Designing a nanobody against an ATP synthase delta/epsilon subunit domain

The target is a Parcubacteria group protein containing the N-terminal domain of the ATP synthase F1 delta/epsilon subunit.

Target sequence: MSENNMHVSVYSLGKTLYEGTVASATLPAEDGVIGILPHHVPLMTALKSGQMAVHTETGEQTFSIAGGFAYTDGKYLVVLAD

Starting nanobody: QVQLVESGGGLVQAGGSLRLACIASGRTSSIAISAWFRQAPGKEREFVAAIGRSGGLRYYGESVKGRFTISRDNAKNTVYLQMNRLKPEDTAVYFCAATESHYTLLGTPRAWSFWGQGTQVTVSS

The two are predicted to dock like this:
């Protein structure tokens, strides 16, 4: 049981840009970069153009998004990128 | 209630290194994310780096990325900031911050619930 992880799915135009299990993520929200850890209350936020990052035990992966929306319930993080 | 105390500041020549420590006491098990901020005279507090309790989240401000390393020792309730290749523009009071929330706007000082009193870092040219 991996209680320090969450599952991330990033979709754009019907394609999966990323899917995996991560320890944390950063998202480019309108008011700045949000740092997200597992096991929190549900959050939904609009995203602006910028860099998204996920952190796994092997390191950091970054990818650009043009905006969109994110939903996370602390177990799953779903990003609907533009 | 959480209390944070910084140490390790001082005077150093440009190109040098310092390591700051932030020791937490009180309800330390409730801390989810810890950070360092800095404030130079006449400027607003600037985000430096953040780290999650499990060490999974590590995020750096652009001006320090590649030169500073944030780390933690959970057994000692201590968060460290290793500062290498210091520049005169790194001169500031460095503050430790923390939140019990599992998400936060990293660069927004008001998003952090607990703060230390700061430690002075001065980098001479």
């Amino acid at each position: 049981m991996s209680e320090n992880n969450m599952h991330v799915s990033v979709y754009s135009l019907g394609k999966t840009l990323y899917e995996g299990t991560v320890a944390s993520a950063t998202l480019p929200a309108e008011d700045g970069v949000i740092g997200i850890l597992p096991h929190h209350v549900p959050l939904m936020t609009a995203l602006k153009s910028g860099q998204m990052a996920v952190h796994t035990e092997t390191g950091e992966q970054t990818f650009s998004i043009a905006g969109g929306f994110a939903y996370t319930d602390g177990k799953y993080l779903v990003v609907l990128a533009d | 209630q959480v209390q944070l105390v910084e140490s390790g500041g001082g005077l150093v020549q440009a190109g040098g290194s310092l390591r700051l420590a932030c020791i937490a006491s009180g309800r330390t098990s409730s801390i989810a994310i810890s950070a360092w901020f800095r404030q130079a005279p006449g400027k607003e507090r600037e985000f430096v780096a953040a780290i999650g309790r499990s060490g999974g989240l590590r995020y750096y401000g652009e001006s320090v990325k590649g030169r500073f390393t944030i780390s933690r020792d959970n057994a000692k309730n201590t968060v460290y900031l290793q500062m290498n290749r210091l520049k005169p523009e790194d001169t500031a009071v460095y503050f430790c911050a923390a939140t019990e929330s599992h998400y936060t706007l990293l660069g927004t000082p008001r998003a952090w619930s607990f703060w230390g009193q700061g430690t002075q870092v001065t980098v001479s040219s």

Residues are numbered sequentially along each chain, not by an antibody scheme. The site on the target comprises strand residues A23 to T26, A29, G32 to I36, L43 and H55, with loop residues D31 and L37 to V41. The nanobody's CDR3 forms backbone hydrogen bonds with target V33, G35 and L37, while CDR2 lies against target S24 and T26 and CDR1 touches target L37. Every structure and binding outcome here is a computer model's prediction, not a measurement.

Each candidate is built on the best design so far, initially the starting nanobody, and compared with it. Mutations are carried forward only when the candidate comes out ahead.

1. What happens with Y59I and L105V together, when binder Y59 rests on target T26 and V33, and binder L105 on target D31, G32 and I34? The candidate comes out far behind in the prediction, and the model cannot place it with confidence. Both side chains shrink and may no longer reach their partners, but neither mutation can be blamed alone.

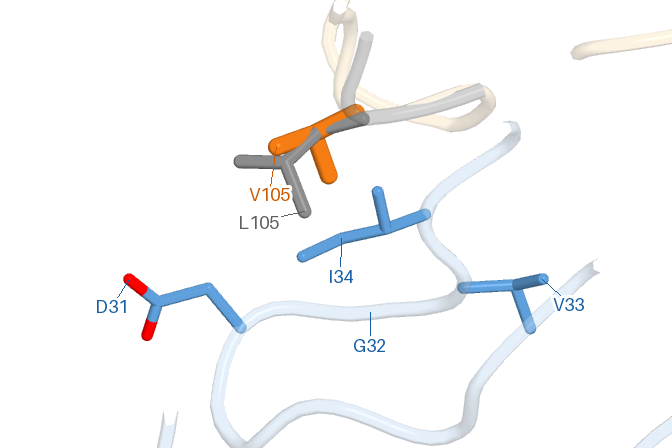
L105V beside target D31, G32, V33 and I34, with the old side chain gray, the new one orange and target residues blue. Each close-up shows one of several predicted models, with close polar atoms joined by dashes; only those that persist from model to model count as bonds in the text.

2. Suppose L105I is paired with Y103M, which replaces a CDR3 tyrosine lying against target H40 and L43: what then? The prediction is about level, so neither is kept. M103 touches target I34 and L43, I105 keeps target D31 and G32 but loses I34, and binder G56 gains a backbone hydrogen bond to target H55. These positions seem to accept other sizeable hydrophobic residues, though a gain could be masking a loss.

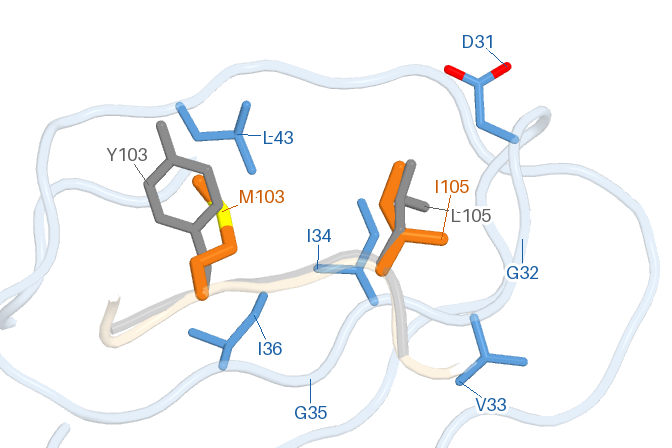
Y103M and L105I with target D31 to I36 and L43.

3. In CDR2, L57 contacts target S24 and L37 and makes a backbone hydrogen bond to S24, so how does L57G fare? It is far less likely to bind, by the model, and no reliable bound structure emerges. Glycine can still make backbone hydrogen bonds, which suggests that the loss lies in leucine's packing or in a loop made too flexible.

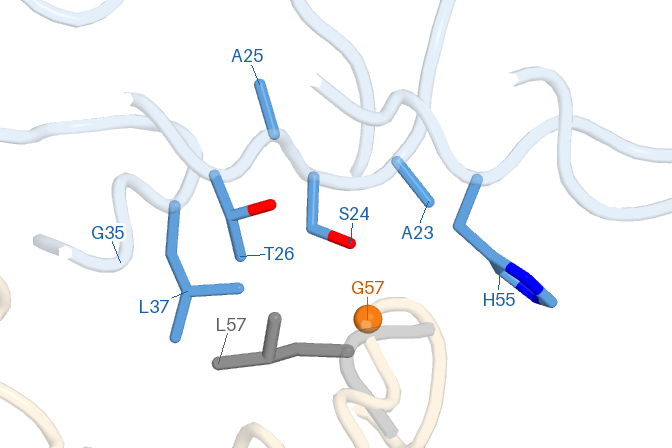
L57G among target A23 to T26, G35, L37 and H55.

4. What do we expect from R53W, at a CDR2 position with no lasting contact with the target? This candidate comes out ahead in the prediction and becomes the best design so far, carrying W53 forward. The tryptophan makes no lasting contact either, so the contacts do not explain the gain. An effect on loop shape or charge is possible.

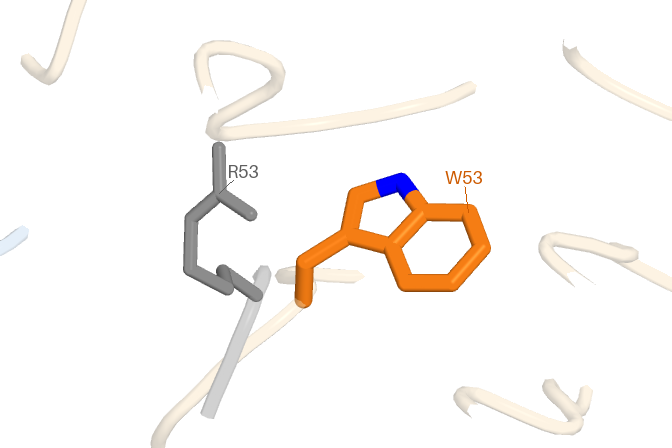
R53W, with no target residue near enough to be drawn.

5. Binder G56 only grazes target S24 and H55; what does G56I do there? By the model, binding becomes far less likely, and the nanobody's position on the target is uncertain. Glycine allows backbone angles that other residues find costly, so a bulky, branched replacement may strain the loop or shift it against the target.

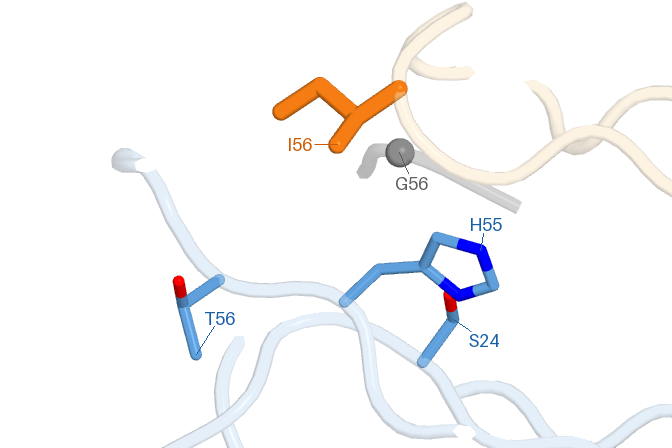
G56I near target S24, H55 and T56.

6. How about L57I, given that this leucine now lies against target S24, T26, G35 and L37? The candidate falls far behind in the prediction. Isoleucine retains the backbone hydrogen bond to S24 and the rest of the packing, losing only T26, which hardly accounts for so large a drop. It branches closer to the backbone than leucine does, and that shape may fit poorly here.

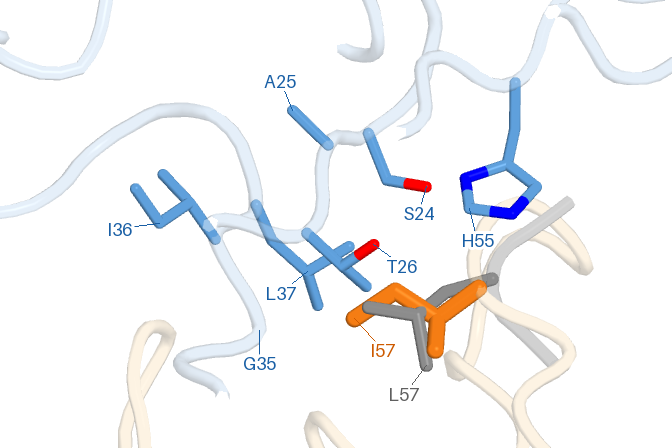
L57I with target S24, T26, G35 and L37 among its neighbours.

7. With binder Y103 now resting on target I34, I36 and L43, what follows from Y103D? The model rates it far less likely to bind and finds no convincing way to seat it. All of those partners are hydrophobic. A short, charged aspartate probably covers them poorly, and it would have to shed water with no opposite charge among them to compensate.

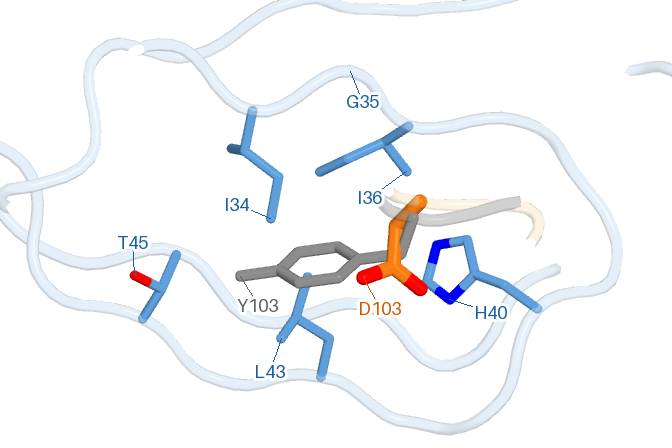
Y103D facing target I34, I36, H40 and L43.

8. Does T108L change anything, where the CDR3 threonine just brushes target D31? The candidate is about as likely to bind as before, by the model, and T108 stays. Leucine forms no persistent contact with the target. This position appears to sit at the rim, where extra hydrophobic surface finds nothing to cover.

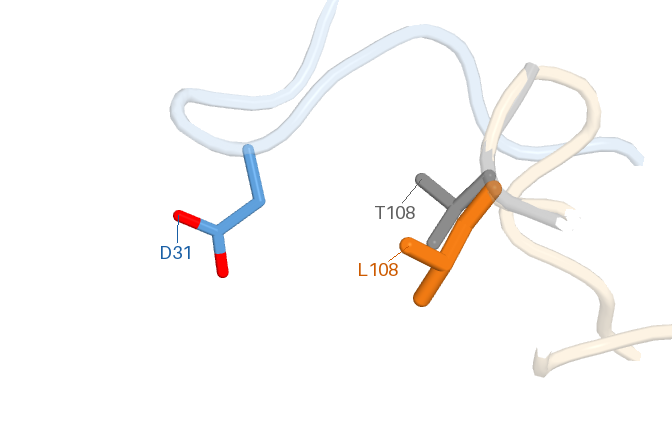
T108L and target D31.

9. Binder L106 pairs its backbone with target V33 and leans on target I34 and G35, so where does L106R land? It lands far behind in the prediction, without a trustworthy bound arrangement. Arginine brings a charge to a largely nonpolar stretch of strand, and the likely cost of burying it may also disturb the backbone pairing.

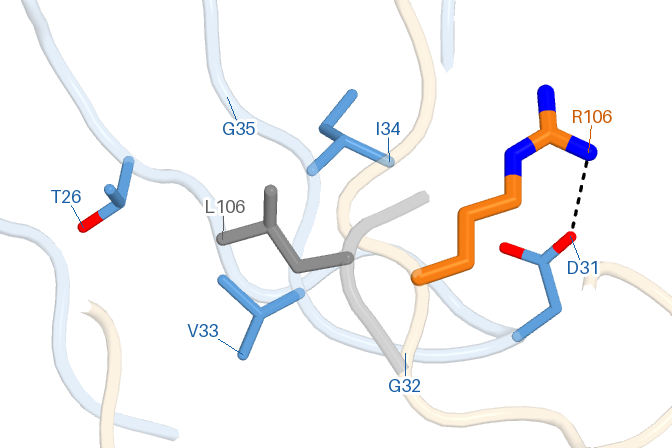
L106R alongside target T26 and D31 to G35.

10. What if A32I, at a CDR1 alanine that skims target L37, is combined with L57V, at the leucine covering target S24, T26, G35 and L37? The pair is far less likely to bind, by the model, which cannot settle on a complex. A32I is not tested alone, but the results for glycine and isoleucine at 57 make the loss of that leucine a plausible cause.

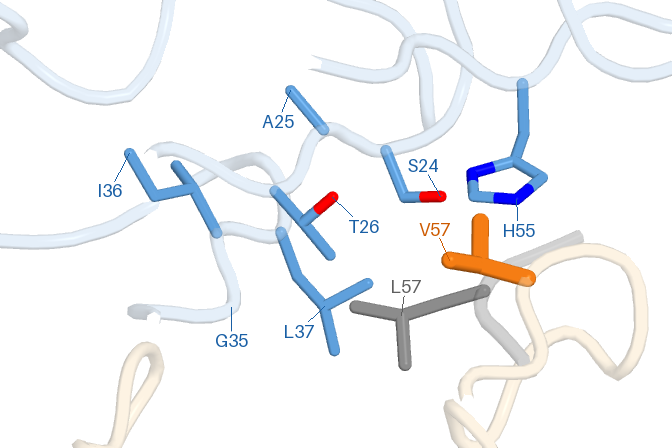
L57V near target S24 to T26, G35 to L37 and H55.

11. Binder Y59 now rests on target V33, and binder G107 lightly touches the same valine; how do Y59G and G107K do together? They come out far behind in the prediction, with no dependable placement on the target. Removing the ring may uncover V33, while lysine may crowd CDR3. Either mutation, or both, could be responsible.

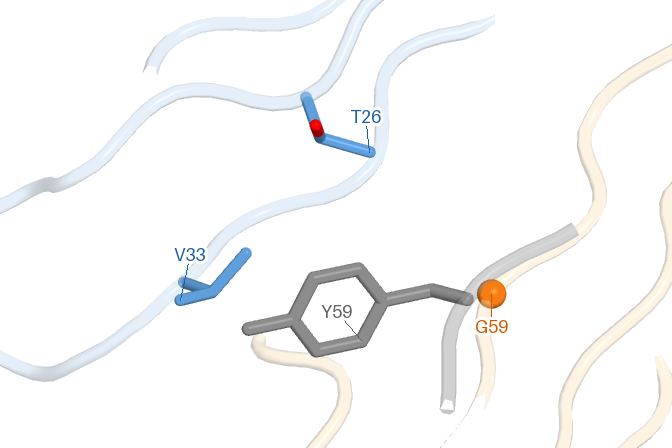
Y59G beside target T26 and V33.

12. What does L105F bring to the CDR3 position that meets target D31, G32 and I34? The candidate is more likely to bind, by the model, so F105 joins W53 in the best design so far. Phenylalanine keeps the same partners, while binder H102 gains packing against target H39 and binder L106 loses it against target I34. The broad, flat ring probably covers this patch more fully, since G32 has no side chain in the way.

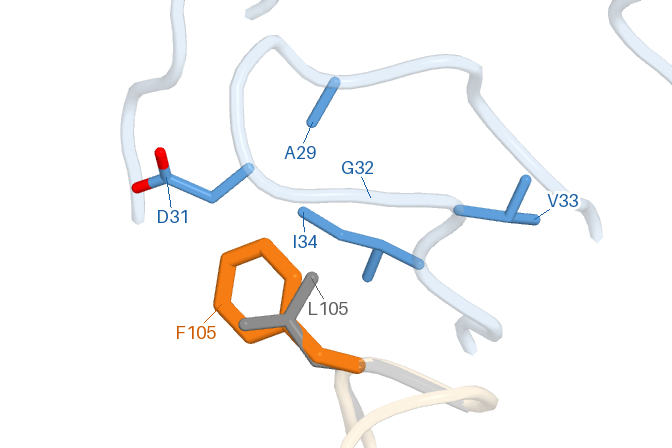
L105F with target A29 and D31 to I34.

13. And L106S, where the leucine still pairs with the backbone of target V33 and lies over target G35? This one finishes far behind in the prediction, and its bound position is unresolved. Serine has the same backbone atoms but little nonpolar surface. The strand pairing seems to need support from a substantial side chain lying across the target.

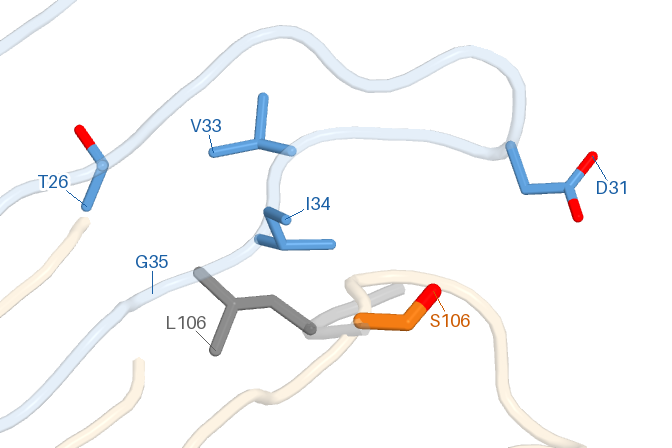
L106S near target T26, V33, I34 and G35.

14. Binder H102 pairs its backbone with target L37, touches target L37, H39 and H40, and hydrogen bonds to the backbone of target P38. What happens when H102R is combined with L106Y, at the leucine beside target V33 and G35? The candidate comes out ahead in the prediction, and both mutations are carried forward. R102 repeats the histidine's contacts. Y106 keeps the backbone pairing, spreads over target T26, V33, I34 and G35, and adds a hydrogen bond to T26, while binder L57 loses its backbone bond to target S24. The tyrosine's wider reach is an attractive explanation, but the pair does not isolate it.

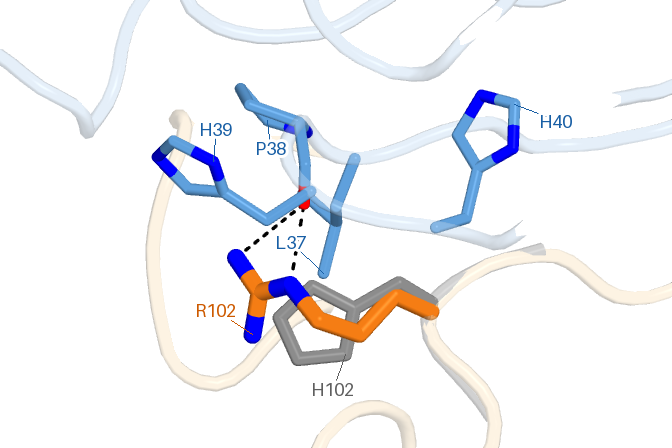
H102R against target L37, P38, H39 and H40.

15. What of G56I together with R102G, changing both the glycine that grazes target S24 and H55 and the arginine that runs along target L37 to H40? By the model, this candidate is less likely to bind. I56 reaches target A23, H55, T56 and E57, and G102 keeps only its backbone bond with target L37. Binder G55 loses a backbone hydrogen bond to target S24, and binder L57 lets go of target G35. The new contacts may come at the price of displacing CDR2, though this pair alone cannot apportion the loss.

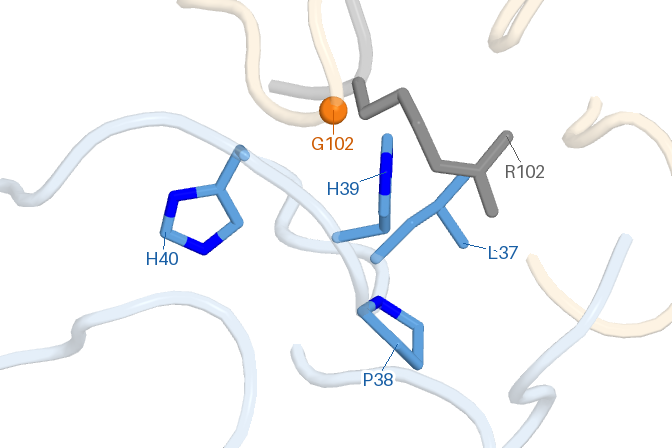
R102G, from the paired mutations, with target L37 to H40.

16. How does R102G behave by itself, removing the side chain that touches target L37, H39 and H40 and bonds to target P38? It comes out about even in the prediction, and R102 stays. Only the backbone bond with L37 survives, so the side chain appears to add little. That points to G56I as the likely liability in candidate 15, and indirectly to Y106 as the asset in candidate 14.

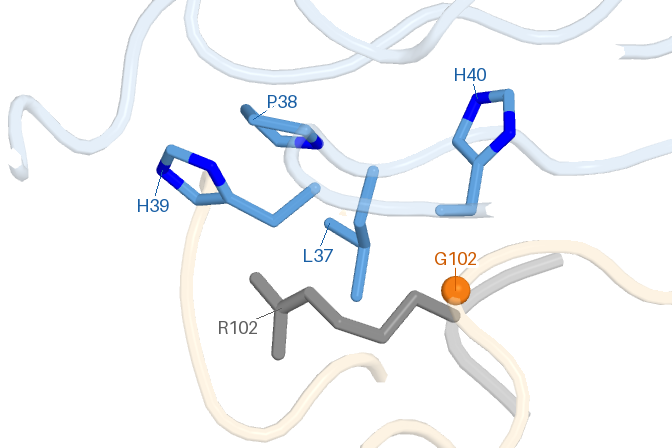
R102G alone, with target L37 to H40.

17. Binder G55 makes a backbone hydrogen bond to target S24; what does adding a methyl group through G55A do? The candidate comes out behind in the prediction. Alanine loses that bond and makes only glancing contact with target A23 and L37. The turn probably relies on glycine's small size or backbone freedom to approach S24.

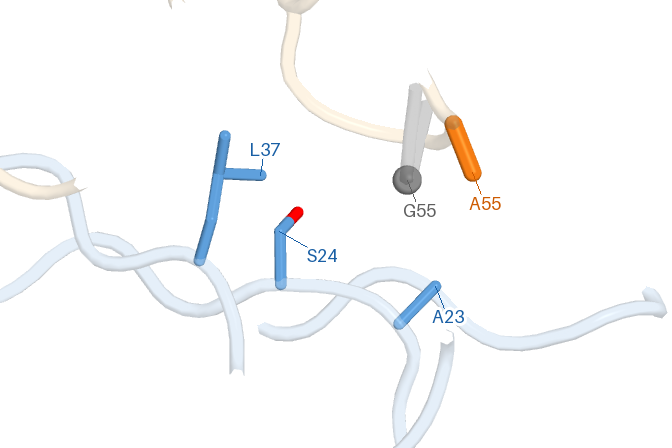
G55A near target A23, S24 and L37.

The best design overall is candidate 14, which carries R53W, H102R, L105F and L106Y. By the model it is far more likely to bind than the starting nanobody, and its interface is predicted with confidence.

Final sequence: QVQLVESGGGLVQAGGSLRLACIASGRTSSIAISAWFRQAPGKEREFVAAIGWSGGLRYYGESVKGRFTISRDNAKNTVYLQMNRLKPEDTAVYFCAATESRYTFYGTPRAWSFWGQGTQVTVSS

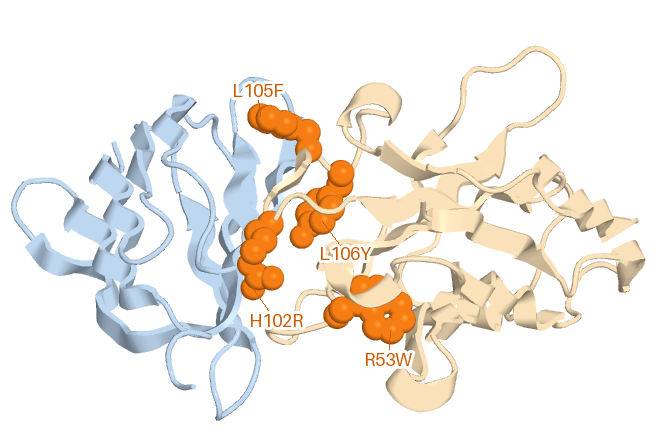
The whole final complex, with the target pale blue, the binder pale orange and the side chains that differ from the start as orange spheres.

What, then, does this target want from a binder? The predictions favor a CDR3 whose backbone runs along the target's, with binder positions 102, 104 and 106 hydrogen bonded to target L37, G35 and V33 respectively. Large, uncharged side chains surround that pairing. Binder Y103 covers target I34, I36, H40 and L43, F105 lies on target D31, G32 and I34, and Y106 spans target V33 to G35 while bonding to T26. The side chains at binder positions 102 and 108 seem to matter much less.

In CDR2, the predictions favor glycine at 55 and 56, and leucine specifically at 57, against target S24, G35 and L37. Binder Y59 covers target T26 and V33 and looks worth keeping, although it is changed only in paired mutations. W53 is favored for reasons the contacts do not reveal, and in CDR1, I33 keeps its hold on target L37. The changes to avoid, by the model, are aspartate at 103, arginine or serine at 106, added side chains in the glycine turn, and smaller or differently branched residues at 57.